Designing a minibinder against a Nudix hydrolase domain

The surface covered by this binder was a glutamate-rich stretch of helix and its neighbouring loops, with a few nonpolar side chains among the charges. It belonged to a Nudix hydrolase domain-containing protein from Streptophyta.

Target sequence: METGEKATPKVAVVVFVIKGKSVLLGKRRSSIGHSTFALPGGHLEFGESFEECAAREVMEETGLEIEKTTLLTVTNNVFNEAPKPSHYVTVFMRATLVDSSQEPRNMEPEKCEGWDWFDWLNLPTPLFWPLEKMAKSGFSPFEE

The 86-residue minibinder met this surface with two strands, the loop between them and its second helix.

Starting binder sequence: RRRLTAADRAQMKAQVDAFRRLVAEIEQAKDPLSSVEFPYLILDSDGRVRPRTLRSSGGARSPKLQRYLRLQLDRMEENLRRALAQ

All structures and outcomes here were computed, and no affinity was measured. Each design was made from, and compared with, the parent sequence, meaning the best binder up to that point.

1. Arg50Asp changed a second-strand arginine that formed a salt bridge with target Glu67 and a hydrogen bond to the backbone of target Val98. The binder with this swap was predicted to underperform the parent sequence by a wide margin. It could not be placed reliably on the target, plausibly because an attraction to the glutamate had become a repulsion.

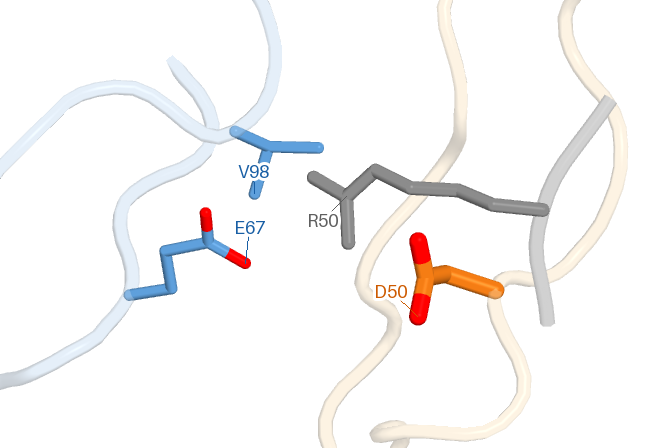
Arg50Asp laid onto the parent's pose, with the old side chain gray, the new one orange, and target Glu67 and Val98 blue. Each close-up shows one of several predicted models, with close polar atoms joined by dashes; some don't hold up in repeat predictions, and the text doesn't count them.

2. Asp44Met replaced a first-strand aspartate that only grazed target Asp99. Following this swap, the binder was predicted to bind more strongly, and it became the parent sequence. Methionine lay against target Val98 and Asp99, although binder Arg50 and Arg52 lost their hydrogen bonds to the target backbone. Added packing and the removal of an acid beside another acid probably both helped.

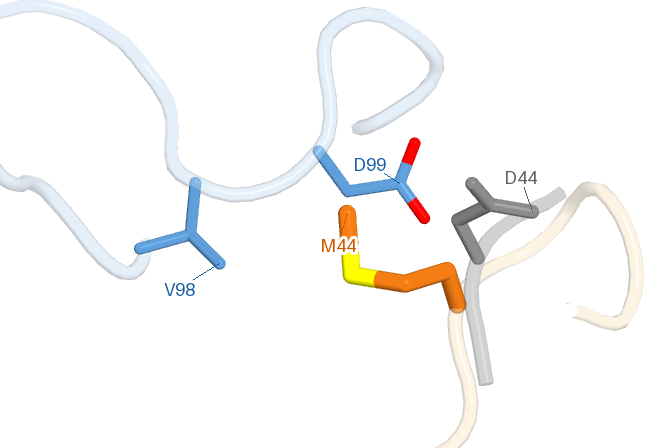
Asp44Met beside target Val98 and Asp99.

3. Met44Tyr put an aromatic ring where methionine rested against target Val98 and Asp99. With this swap, predicted binding weakened sharply. Tyrosine touched the same residues, but binder Arg52 lost contact with target Glu67 and Val98, and binder Arg67 lost its salt bridge to target Glu60. The bulky, rigid ring may have disturbed the surrounding fit.

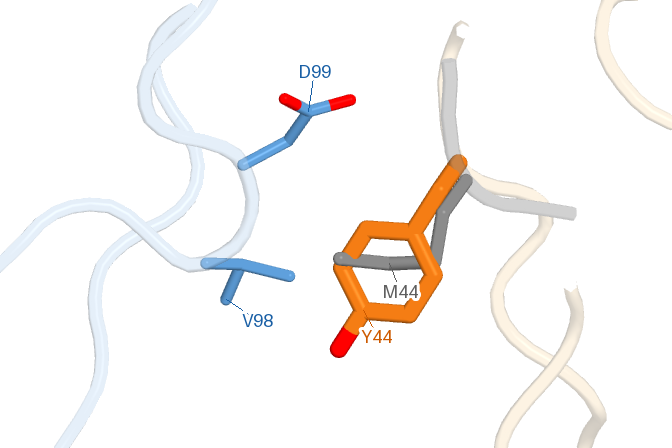
Met44Tyr beside target Val98 and Asp99.

4. Gly59Arg added a side chain at a second-strand position that had no lasting contact with the target. The binder with this swap was predicted to outbind the parent sequence, and replaced it. The new arginine and binder Leu33 both settled against target Phe46, while several polar contacts rearranged. Covering this aromatic ring was a likely source of the gain, since arginine offers a long stem and a flat end for packing.

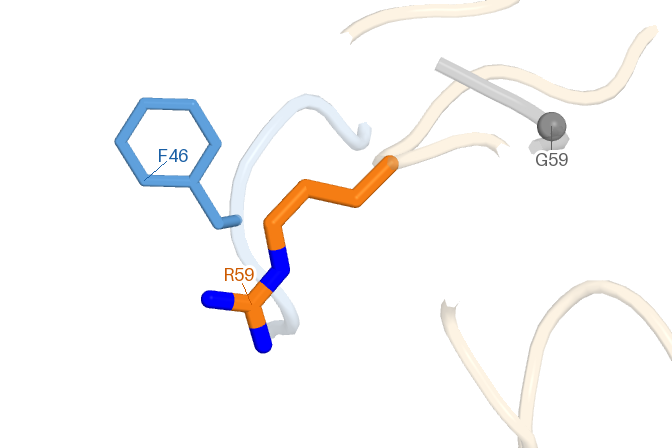
Gly59Arg near target Phe46, with the old binder laid onto the new pose.

5. Leu33Phe/Ser56Ala/Gly58Leu/Arg75Lys altered both strands and the second helix. Binder Leu33 had touched target Phe46, Ser56 had brushed target Glu52, and Gly58 had skimmed target Phe46 and Gly47. Binder Arg75 had lain across target Met59 and Glu65, pairing with the latter's charge. Following these swaps, the binder was predicted to bind about as strongly as before, so they were not kept. The new leucine reached target Glu45 and Glu48, while the lysine traded the salt bridge for a hydrogen bond to the backbone of target Gly63. Gains and losses may have cancelled.

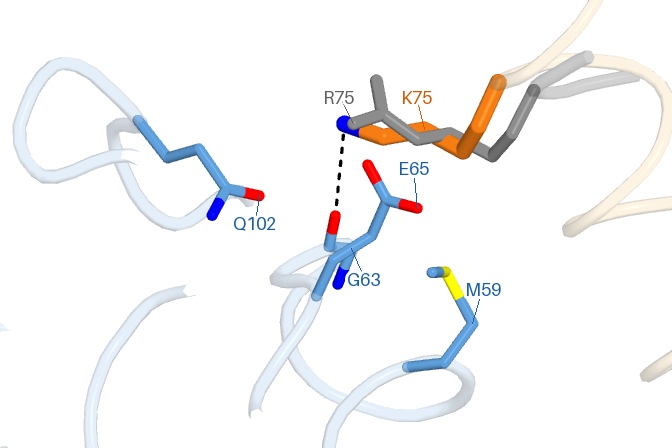
Arg75Lys among target Met59, Gly63, Glu65 and Gln102.

6. Gln72Met changed a second-helix glutamine in marginal contact with target Met59 and Glu65. With this swap, predicted binding held steady, and the parent sequence stayed. The new side chain nestled against target Met59, but losses elsewhere, including the salt bridge from binder Lys64 to target Glu60, perhaps offset the benefit.

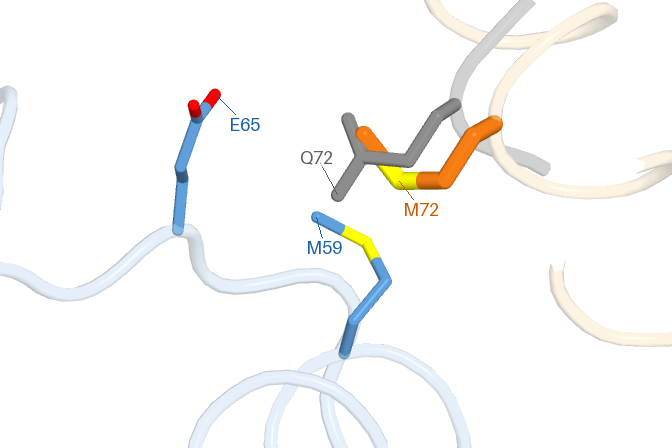
Gln72Met beside target Met59 and Glu65.

7. Ile42Met replaced a branched first-strand residue that just reached target Val98. The binder with this swap roughly matched the parent sequence in predicted binding and was set aside. Methionine made fuller contact with target Glu65 and Val98, while links to target Ser101, Glu108 and Ala55 disappeared. Closer local packing apparently came at a price elsewhere.

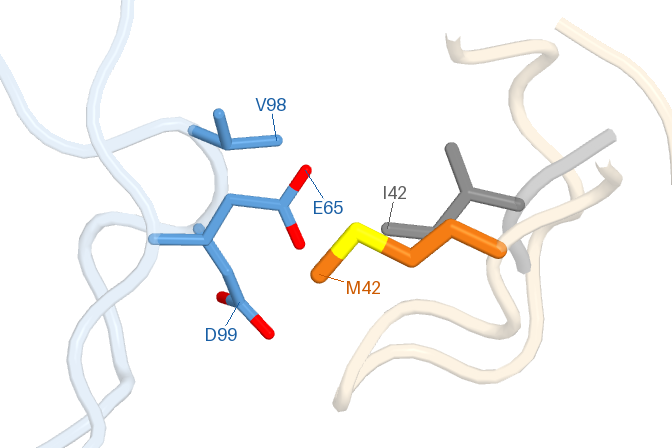
Ile42Met near target Glu65, Val98 and Asp99.

8. Ala24Arg placed a positive charge on the first helix, where alanine made no persistent target contact. Following this swap, the binder was expected to bind about as strongly as before, and alanine was retained. Arginine did not engage the target either, suggesting that charge added away from the acidic surface offered little.

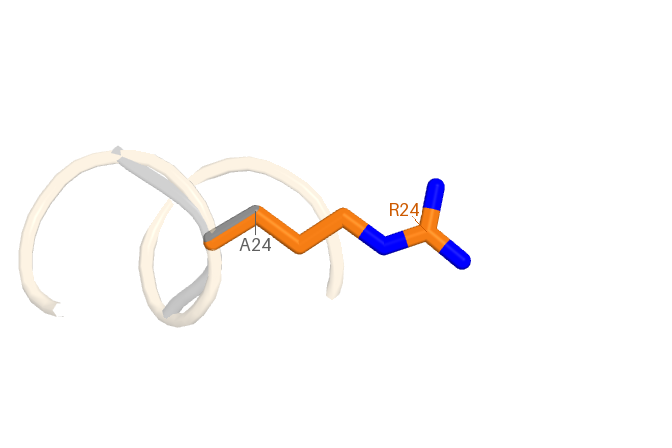
Ala24Arg, with no target residue close enough to draw.

9. Arg48Gly removed a second-strand side chain that had no regular partner on the target. With this swap, modelled binding held steady, and the parent sequence was unchanged. No contacts were gained or lost, so this arginine seemed dispensable to the interface.

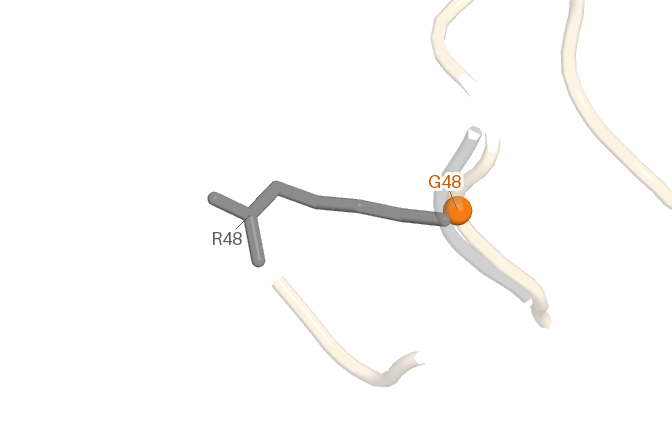
Arg48Gly, with no target residue near enough to show.

10. Arg55Phe exchanged a second-strand arginine that lightly touched target Glu52. The binder with this swap was predicted to underperform the parent sequence. Phenylalanine made equally little contact, while binder Leu33 left target Phe46 and binder Lys64 lost its salt bridge to target Glu60. The positive charge may have been useful near the glutamate even without a direct bridge.

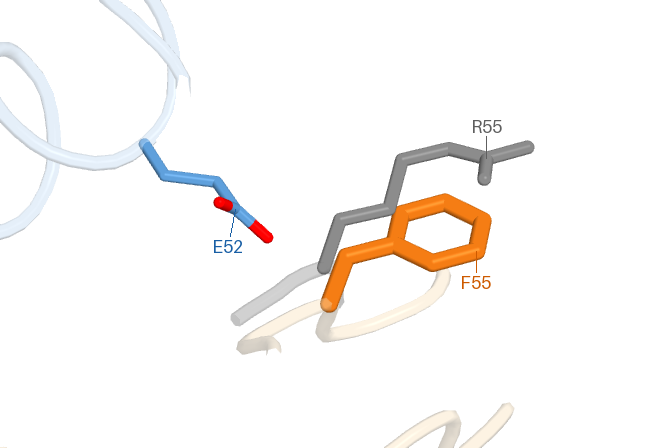
Arg55Phe beside target Glu52.

11. Met44Leu/Ser45Leu/Tyr68Val/Arg75Leu placed branched nonpolar residues across the interface. In the binder, Met44 had covered target Val98 and Asp99, and Ser45 in the loop had hydrogen-bonded to target Asp99 and Ser101. On the second helix, Tyr68 had rested on target Ala55, Arg56 and Met59, and Arg75 on target Met59 and Glu65. Following these swaps, the binder was predicted to bind far more weakly. The serine's side-chain hydrogen bonds and the arginine's salt bridge vanished, and the replacements no longer reached target Val98, Ala55 or Met59. Lost reach and polarity probably both mattered, but no single swap could be blamed.

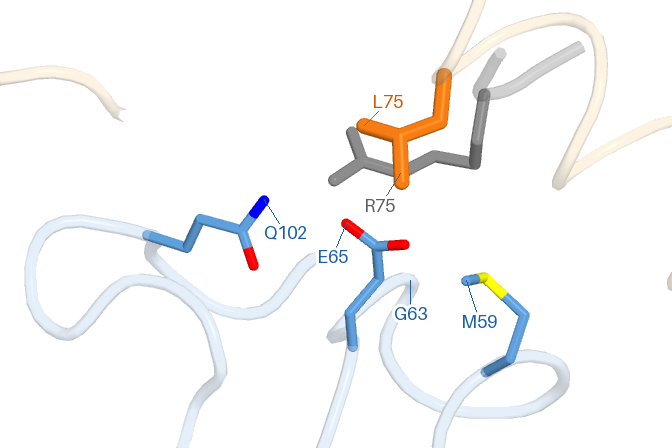
Arg75Leu among target Met59, Gly63, Glu65 and Gln102.

12. Lys64Tyr replaced a second-helix lysine that leaned on target Glu45, formed a salt bridge with target Glu60 and sat near the like charge of target Arg56. With this swap, predicted binding weakened. Tyrosine still touched target Glu45 but could not form the bridge, and binder Leu33 and Arg59 both came away from target Phe46. Lysine's attraction to nearby acids likely outweighed any repulsion.

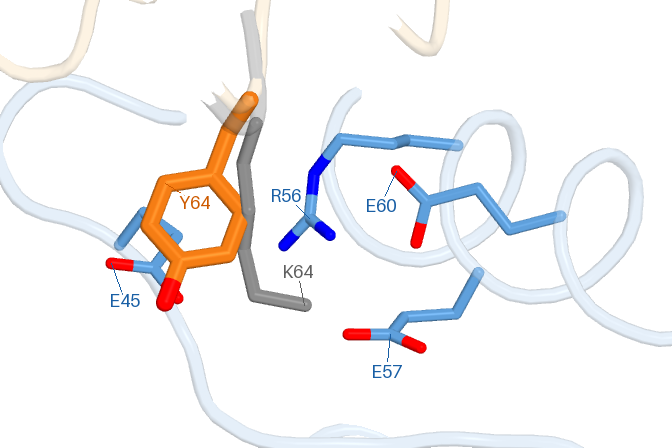
Lys64Tyr among target Glu45, Arg56, Glu57 and Glu60.

13. Ser56Phe enlarged a second-strand serine that brushed target Glu52. The binder with this swap was predicted to roughly match the parent sequence, which stayed in place. The ring also only brushed that glutamate, which probably explained its small effect. Elsewhere, salt bridges formed from binder Arg52 to target Glu67 and from binder Lys64 to target Glu57, while some contact with target Phe46 and Ile66 was lost.

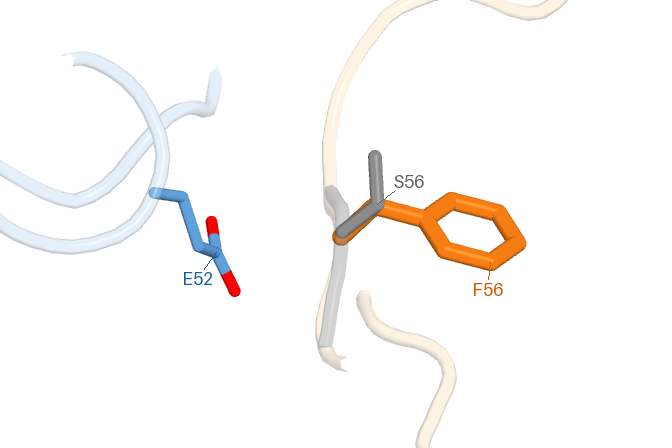
Ser56Phe beside target Glu52.

14. Ser34Val/Val36Thr/Pro51Glu/Ser56Phe changed four strand residues, of which only Ser56 had even a glancing contact, with target Glu52. Following these swaps, the binder was predicted to bind more strongly, and all four entered the parent sequence. None of the new side chains gained a contact. The salt bridges seen with Ser56Phe alone returned, but they had brought no net gain there, so the contacts did not clearly explain this result. An indirect effect on the strands was possible.

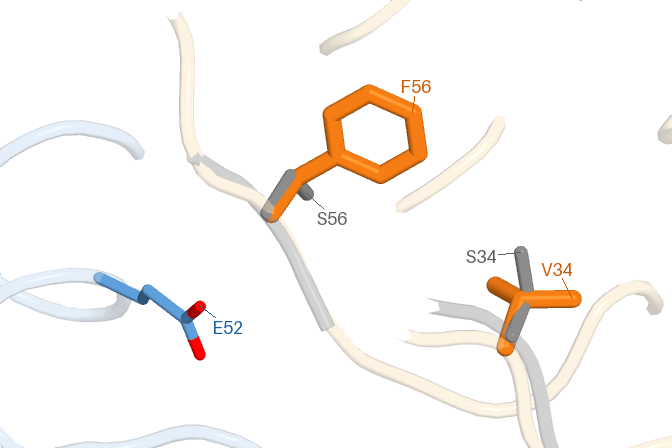
Ser56Phe and Ser34Val, shown with target Glu52.

15. Arg2Glu/Met44Thr/Val49Ala/Gly58Ala changed binder Met44, which lay over target Val98 and Asp99, and binder Gly58, which skimmed target Phe46. Binder Arg2 and Val49 had no stable target contacts. With these swaps, predicted binding weakened greatly. Threonine touched target Asp99 but not Val98, and binder Gln72 lost a hydrogen bond to target Glu65. The shorter side chain at position 44 was a plausible cause, though its effect was not isolated.

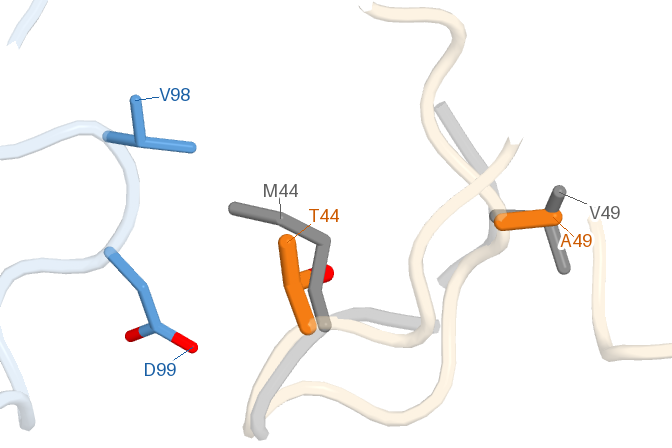
Met44Thr and Val49Ala, shown with target Val98 and Asp99.

16. Met44Arg put a long, positive side chain in place of the methionine covering target Val98 and Asp99. The binder with this swap was predicted to underperform the parent sequence. Arginine hydrogen-bonded to the backbone of target Val98, but gave up the packing and made no salt bridge to target Asp99. The site seemed to reward a snug nonpolar fit more than an opposite charge.

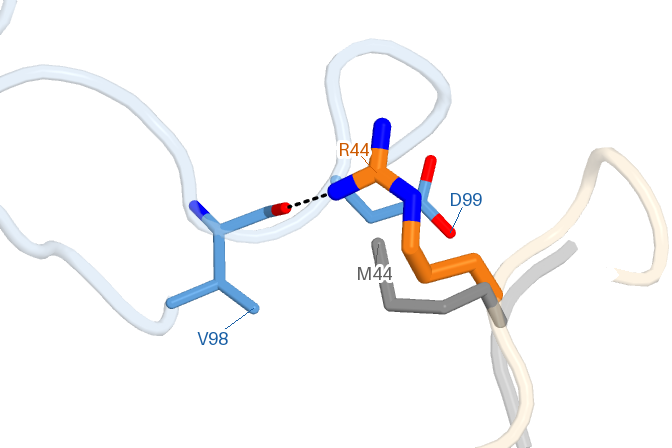
Met44Arg beside target Val98 and Asp99.

The best binder overall was design 14, which carried Ser34Val/Val36Thr/Asp44Met/Pro51Glu/Ser56Phe/Gly59Arg. Its predicted binding was far better than that of the starting sequence, and its interface was modelled with confidence.

Final binder sequence: RRRLTAADRAQMKAQVDAFRRLVAEIEQAKDPLVSTEFPYLILMSDGRVRERTLRFSGRARSPKLQRYLRLQLDRMEENLRRALAQ

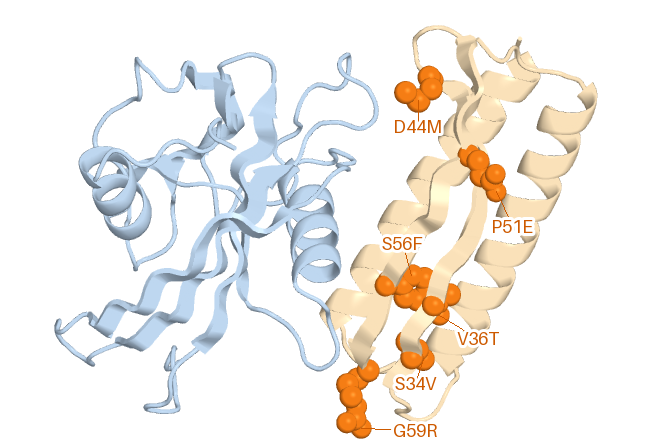
The whole final complex, with the target pale blue, the binder pale orange and the side chains that differ from the start as orange spheres.

The predictions favored positive side chains placed directly against the target's acids. On the binder's second strand, Arg50 paired with target Glu67, and Arg52 with target Glu65 and Glu67. On its second helix, Lys64 paired with target Glu57 and Glu60, Arg67 with target Glu108, and Arg75 with target Glu65. Binder Ser45, Ser57 and Gln72 added hydrogen bonds.

They also favored covering the nonpolar spots: a flexible methionine at binder position 44 over target Val98, and binder Leu33 and Arg59 against target Phe46. Binder Tyr68 and Leu71 covered target Met59, although neither was tested alone. The changes to avoid were an acid at binder position 50, aromatic replacements for binder Arg55 or Lys64, and a bulky ring or a charge at position 44. Branched residues at 44 also fared poorly, though they were tried only alongside other swaps.